The starting design was a 67-residue helical minibinder against a phosphotyrosine protein phosphatase I domain-containing protein from Mycobacteriaceae. All structures and binding effects described here, however plausible, were computed rather than measured.

Target sequence: MHVLFVCTGNICRSPIAERLAVLFAERLQVPEFTASSAGTRALVGYPIHPDSVRVIESLGGDASDFSARRLSAKIASGADLILTMTREHCDVVLEKVPRQLSRTYTLAQAARLAAEFAPANITDLAALRPRVATDKRWDISDPIGQSPEFFTDVGGRIADLLPPIVELCRRSVS

Starting binder sequence: QSSYRKVRKTFENLVEEFENGEGIGIEEFEELLEQLKDKVKERPGEGFEELVRLIDEELKELAERKR

Predicted complex (target, then binder):
């Protein structure tokens, strides 16, 4: 099971999601779970933003050993599930890799589908897509240039959305 | 507006890959068009009506080819 998280710069939002997903999957003992992240306009080679490092570490995650990378068709094609921070990120991914339509959702959308319908497998998400209209107010805001408290709020939002998704991943491999 | 253009481009790219024979078979193409239609239904009232019609026309043509 490999989950790809996508944001713009790959330094603020998607690294939080990547590292917390690994942490939560380890706690749930999801076998062979991996996560990665990429940016639609990545600050290639940059470390995780310091305020995102603080958020990851305060929640028990590991922020070490990271280098920002640009989203590519190869990166997107290697994922079983692609979770974007915003609806616009989702549109960018699918423009590059249309064949990943059934595997690509916003983080908030995937969390809602997982929690509301309790599907047995990640492959069941595609059939649920038309059951719920999305709302761009669910998008995860870019914290770059904002206060440390704003990064904490964004990180908390991401942390709240991950559990139903990681549980779905666990069910998908059981 | 900007979202429409990206989603419209996704549709155009799928049609091009199918027409050029770049590894998309008719069954996969049909499935991807159904999934794209489902994706635009996530956004009711956001101006995708023309694109839904274009997708439906393509699906109808594929169904007729399979008879």
């Amino acid at each position: 099971m490999h989950v790809l998280f996508v944001c713009t710069g790959n330094i603020c939002r998607s690294p939080i999601a990547e590292r917390l997903a690994v942490l939560f999957a380890e706690r749930l003992q999801v076998p062979e779970f991996t996560a990665s992240s990429a940016g639609t306009r990545a600050l290639v080679g940059y470390p995780i933003h310091p305020d995102s490092v603080r958020v990851i570490e305060s929640l028990g995650g590991d922020a070490s050993d990271f280098s920002a990378r640009r989203l590519s068709a190869k990166i997107a094609s290697g994922a079983d599930l692609i979770l974007t921070m915003t609806r616009e990120h989702c549109d960018v991914v699918l423009e590059k890799v249309p064949r990943q339509l059934s595997r690509t959702y916003t983080l908030a959308q995937a969390a809602r589908l997982a929690a509301e319908f309790a599907p047995a497998n990640i492959t069941d998400l595609a059939a649920l897509r038309p059951r719920v209209a999305t709302d761009k107010r669910w998008d995860i805001s870019d914290p770059i240039g904002q206060s440390p408290e704003f990064f904490t709020d964004v990180g908390g939002r991401i942390a709240d959305l991950l559990p139903p998704i990681v549980e779905l991943c666990r069910r998908s491999v059981s | 507006q900007s979202s429409y253009r990206k989603v419209r481009k996704t549709f155009e790219n799928l049609v091009e890959e199918f027409e050029n024979g770049e590894g998309i078979g008719i069954e996969e193409f049909e499935e991807l068009l159904e999934q794209l239609k489902d994706k635009v239904k996530e956004r009711p009232g956001e101006g995708f009506e023309e694109l839904v019609r274009l997708i439906d026309e393509e699906l109808k043509e594929l169904a007729e080819r399979k008879r």

The binder's first helix lay along target Asp91, Glu95 and Pro98, while its second ran across target Leu101 toward Arg129, Pro130 and Thr134. Binder glutamates paired with target Arg87, Arg99 and Arg129, and binder Lys39 and Arg43 paired with target Asp91. Each variant was made from, and compared with, the best design so far, termed the incumbent.

The I24D/E42K variant was predicted to engage the target far less strongly than the incumbent did. Binder Ile24, in a loop, had only grazed target Arg99, whereas Glu42 in the second helix had formed a salt bridge with target Arg129 and hydrogen bonds with Gln109 and Thr134. The variant could not be placed reliably. Repulsion between the new lysine and Arg129 was a plausible cause, although I24D may have contributed.

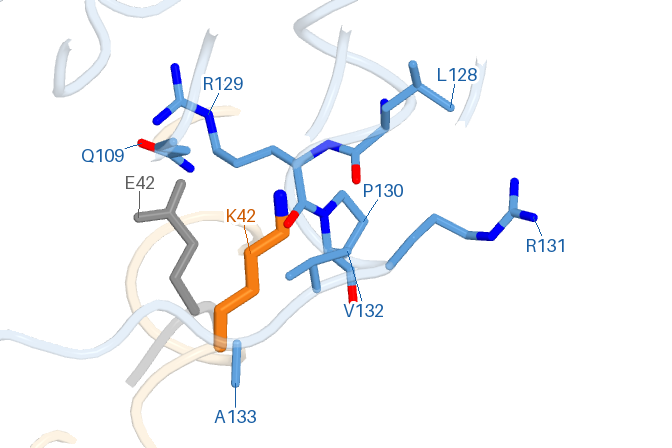
E42K is overlaid on the earlier pose near target Gln109 and Arg129, with the old side chain gray, the new one orange and target residues blue. Only one of the repeated predictions is pictured each time, with dashes for its possible hydrogen bonds; the text follows the consensus of the predictions, so the two can differ.

The computed outcome for L32D was a large loss. Binder Leu32, in the second helix, had rested against target Arg99 and Leu101, and no dependable binding mode emerged without it. Despite the nearby arginine, this site appeared to need nonpolar bulk more than a negative charge.

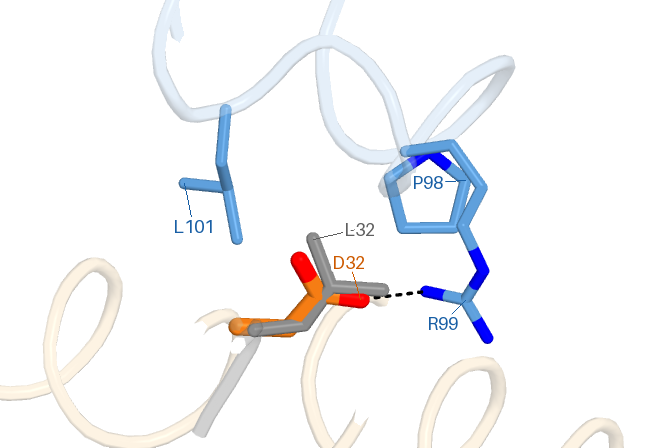
L32D is shown beside target Pro98, Arg99 and Leu101.

With L36V, D38P and E42L, modelled binding came out far weaker than for the incumbent. These second-helix positions had contacted target Leu101, Pro130 and Arg129, respectively, and the variant's placement was uncertain. Proline may have distorted the helix, and leucine could not keep the glutamate's salt bridge, but the effects were not separable.

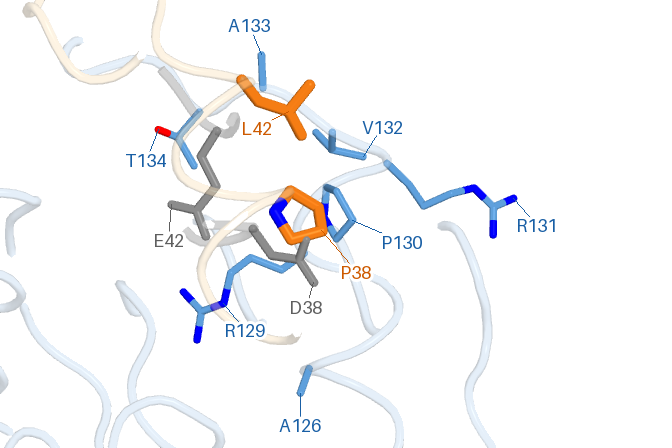
E42L and D38P are overlaid on the earlier pose near target Arg129, Pro130 and Thr134.

The L32D/D38Q variant was expected to bind much more weakly than the incumbent. It altered the binder side chains lying against target Leu101 and Pro130 and gave no trustworthy pose. Since L32D alone had produced a large predicted loss, the glutamine evidently offered no rescue.

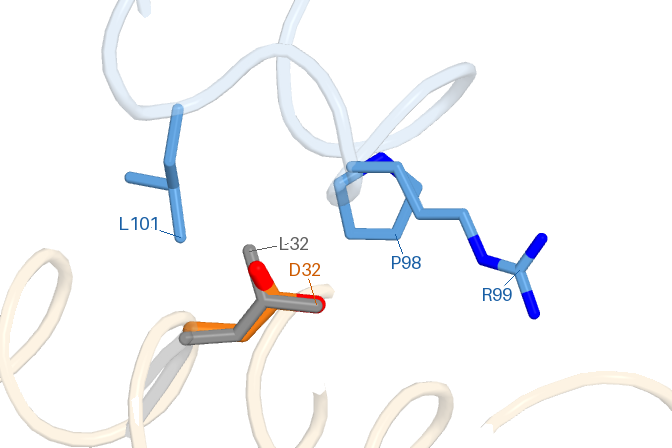
L32D is overlaid on the earlier pose beside target Pro98, Arg99 and Leu101.

The predicted outcome for L32V was a loss. Valine kept binder position 32 nonpolar and cost less than aspartate had, yet the pose was again unresolved. The shorter side chain probably reached target Arg99 and Leu101 less well, and valine is also less suited to helices.

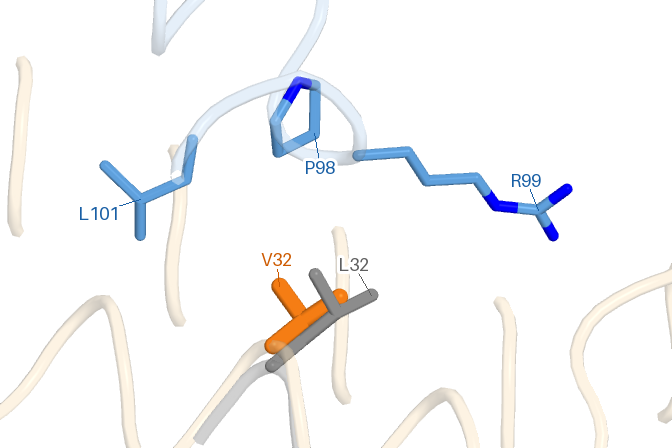
L32V is shown with target Pro98, Arg99 and Leu101.

With Q35M and K39I, computed binding came out weaker. In the second helix, binder Met35 touched target Leu101 and Ser102 but lacked the glutamine's hydrogen bond to the Ser102 backbone. Binder Ile39 lay against target Arg129, removing a close approach of positive charges but giving up the lysine's salt bridge to Asp91 and its contact with Leu94. The lost polar interactions may have outweighed the new packing.

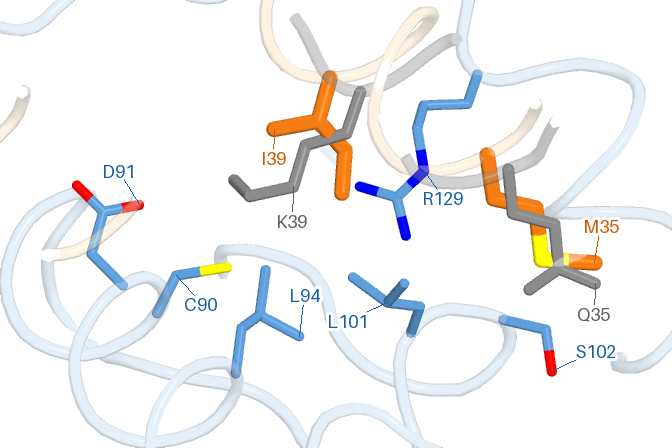
K39I and Q35M are shown among target Asp91, Leu94, Leu101, Ser102 and Arg129.

The L36V/P44V variant was modelled as engaging the target less strongly than the incumbent did. Binder Val36 still reached target Leu101, but Val44, in the loop after the second helix, lost the proline's contact with target Ala133. Elsewhere, binder Glu28 and Glu42 lost their salt bridges to target Arg99 and Arg129, which new contacts with target Glu95 and Ala126 apparently did not offset.

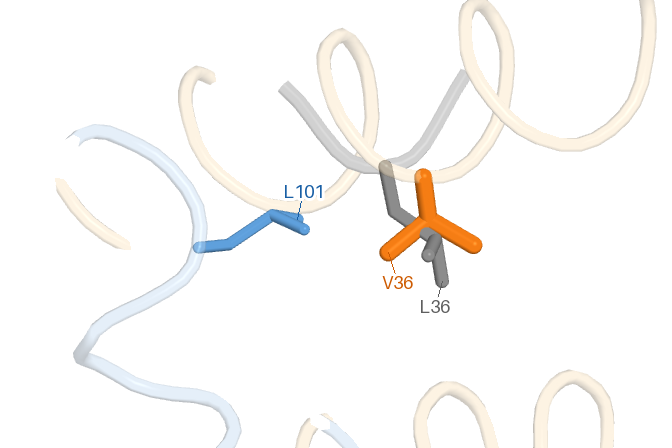
L36V is shown next to target Leu101.

For K6L, the predicted outcome was a gain. Binder Lys6, in the first helix, had lain against target Asp91 and Val92 without forming a salt bridge, and leucine instead met Asp91 and Glu95. The position seemed to reward packing more than charge, even among acidic neighbors. This variant became the incumbent.

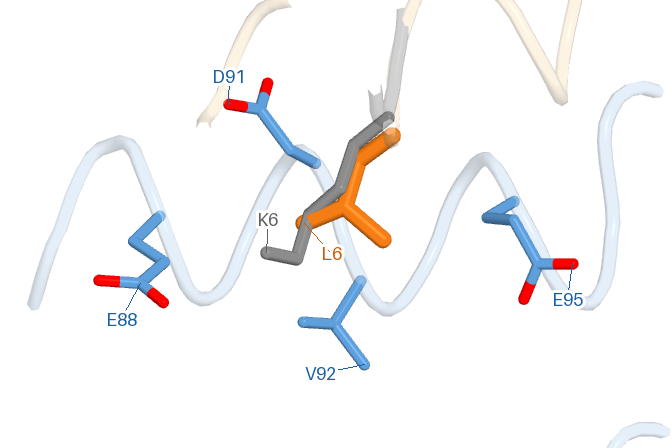
K6L is shown with target Glu88, Asp91, Val92 and Glu95.

With R43G, predicted binding came out far weaker. Binder Arg43, a loop residue, had formed a salt bridge with target Asp91 and had both leaned on target Arg87 and hydrogen-bonded to its backbone. The glycine variant had no reliable pose. Those interactions were presumably worth more than any repulsion between the arginines, and glycine may also have loosened the loop.

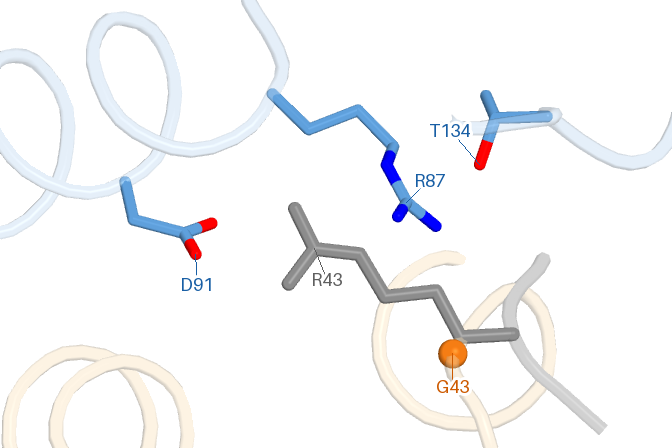
R43G is shown near target Arg87, Asp91 and Thr134.

The K9H/K39F/E46H variant was computed to bind less strongly than the incumbent. Binder Phe39 nestled among target Cys90, Leu94, Leu101 and Arg129, at the expense of the salt bridge to Asp91. Neither histidine held a lasting contact, whereas binder Lys9 in the first helix had touched target Glu95 and Glu46 in the third had paired with target Arg87. The broader packing seemed insufficient to cover these losses.

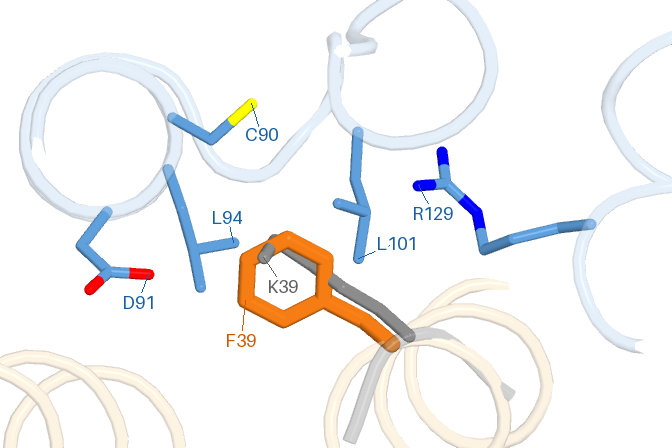
K39F is shown among target Cys90, Asp91, Leu94, Leu101 and Arg129.

The modelled outcome for E22A, E28F and E42N together was a large loss. Binder Glu22, in a loop, had merely brushed target Arg99, but Glu28 and Glu42 had tied the second helix to target Arg99 and Arg129 through salt bridges. No convincing pose remained, possibly because so much negative charge had been removed opposite these arginines.

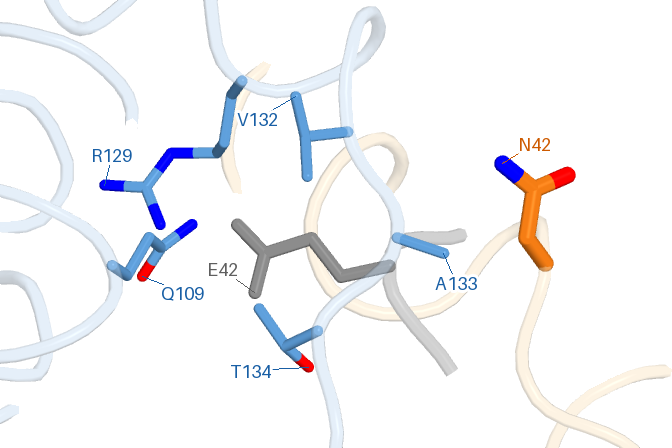
E42N is overlaid on the earlier pose near target Gln109, Arg129 and Thr134.

The V7A/E17R variant was predicted to engage the target far less strongly. In the first helix, binder Val7 had sat against target Asp91 and Glu17 had paired with target Arg99. The variant's position could not be established. Charge reversal opposite Arg99 was a likely penalty, although reduced packing by alanine could not be excluded.

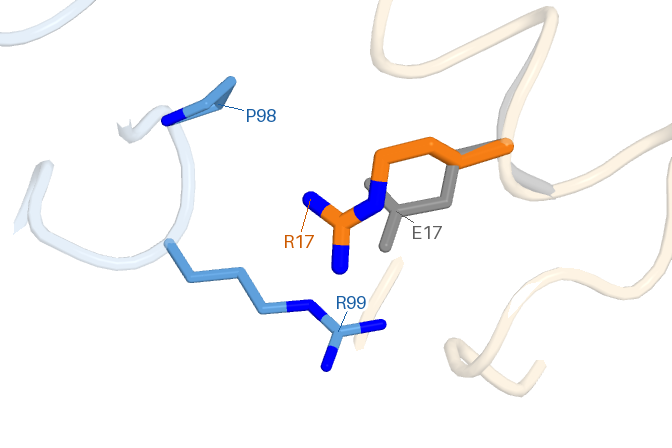
E17R is overlaid on the earlier pose beside target Pro98 and Arg99.

With V7L and D38F, computed binding came out stronger than for the incumbent. Binder Leu7 retained the contact with target Asp91, and Phe38 the contact with target Pro130, each offering more nonpolar surface. Aromatic rings often stack well on proline, but neither substitution was tested alone. Binder Ile24 and Gln35 gained contacts, while Glu17 and Glu42 lost their salt bridges, suggesting that those pairings were not indispensable. Both substitutions were carried forward.

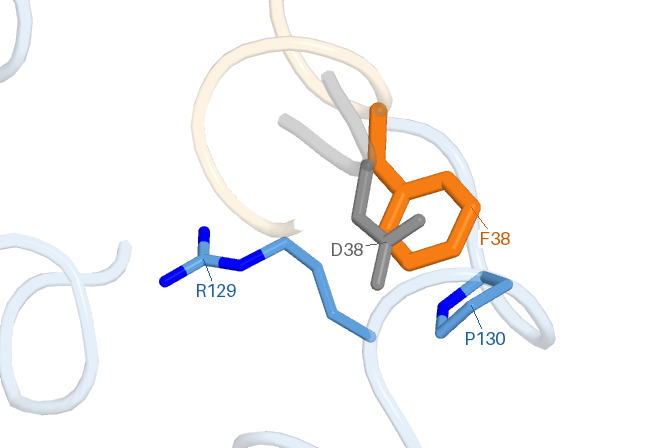
D38F is shown beside target Arg129 and Pro130.

The predicted outcome for N13V, I24L and F48I was a large loss. In the first helix, binder Val13 touched target Pro98 in place of the asparagine's hydrogen bond to the Glu95 backbone. Binder Leu24 still met target Arg99, whose salt bridge shifted from binder Glu28 to Glu17. Position 48, in the third helix, had no persistent target contact before or after. The missing hydrogen bond or altered packing within the binder may have mattered, but the contacts did not explain the size of the loss.

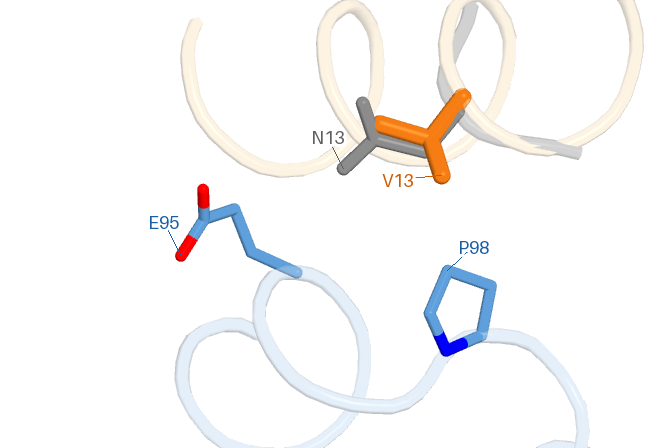
N13V is shown with target Glu95 and Pro98.

With K9R, I24L and K39I, modelled binding came out stronger, and all three were retained. Binder Arg9 only skimmed target Glu95, where lysine had packed, and Leu24 kept the contact with target Arg99. Binder Ile39 lay against target Leu101 and Arg129 instead of Leu94 and Arg129. Binder Glu17 regained its salt bridge, while Thr10 and Leu32 lost some packing. Unlike in the earlier K39I variant, Gln35 was preserved, and the replaced lysine had already lost its pairing with target Asp91. Removing its charge near Arg129 may therefore have helped here, although no variant isolated that effect.

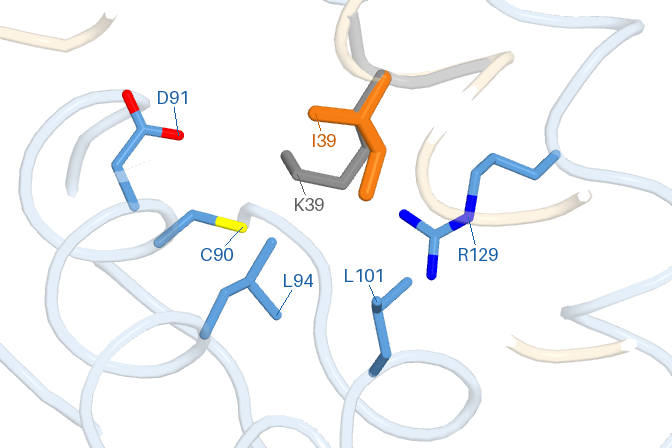
K39I is shown among target Asp91, Leu94, Leu101 and Arg129.

The best design overall combined K6L, V7L, K9R, I24L, D38F and K39I. It had a confidently modelled interface and was predicted to bind far more strongly than the starting design.

Final binder sequence: QSSYRLLRRTFENLVEEFENGEGLGIEEFEELLEQLKFIVKERPGEGFEELVRLIDEELKELAERKR

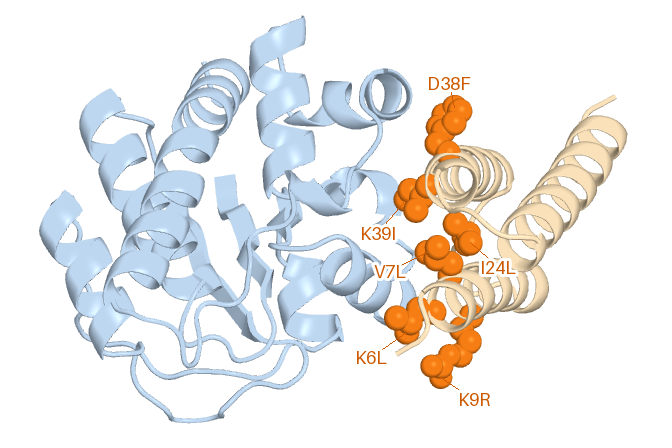
The final complex is shown with the target pale blue, the binder pale orange and the side chains changed from the start as orange spheres.

Overall, the predictions favored nonpolar packing combined with specific polar anchors. Leucines at binder positions 6 and 7 suited the surface around target Asp91, leucines at 24, 32 and 36 covered target Arg99 and Leu101, and phenylalanine at 38 met target Pro130. Of these, only positions 6 and 32 were tested singly. Isoleucine at 39 was favored in a design where lysine no longer reached Asp91. The clearest polar anchor was binder Arg43, opposite target Asp91. Combined substitutions also supported keeping glutamates at 17 and 28 near target Arg99, glutamate at 42 near target Arg129 and Thr134, and the amides of Asn13 and Gln35 for hydrogen bonds to the target backbone. The predictions disfavored shortening or charging Leu32, removing the Arg43 side chain, and combinations that put proline in the second helix or new positive charges opposite the target's arginines.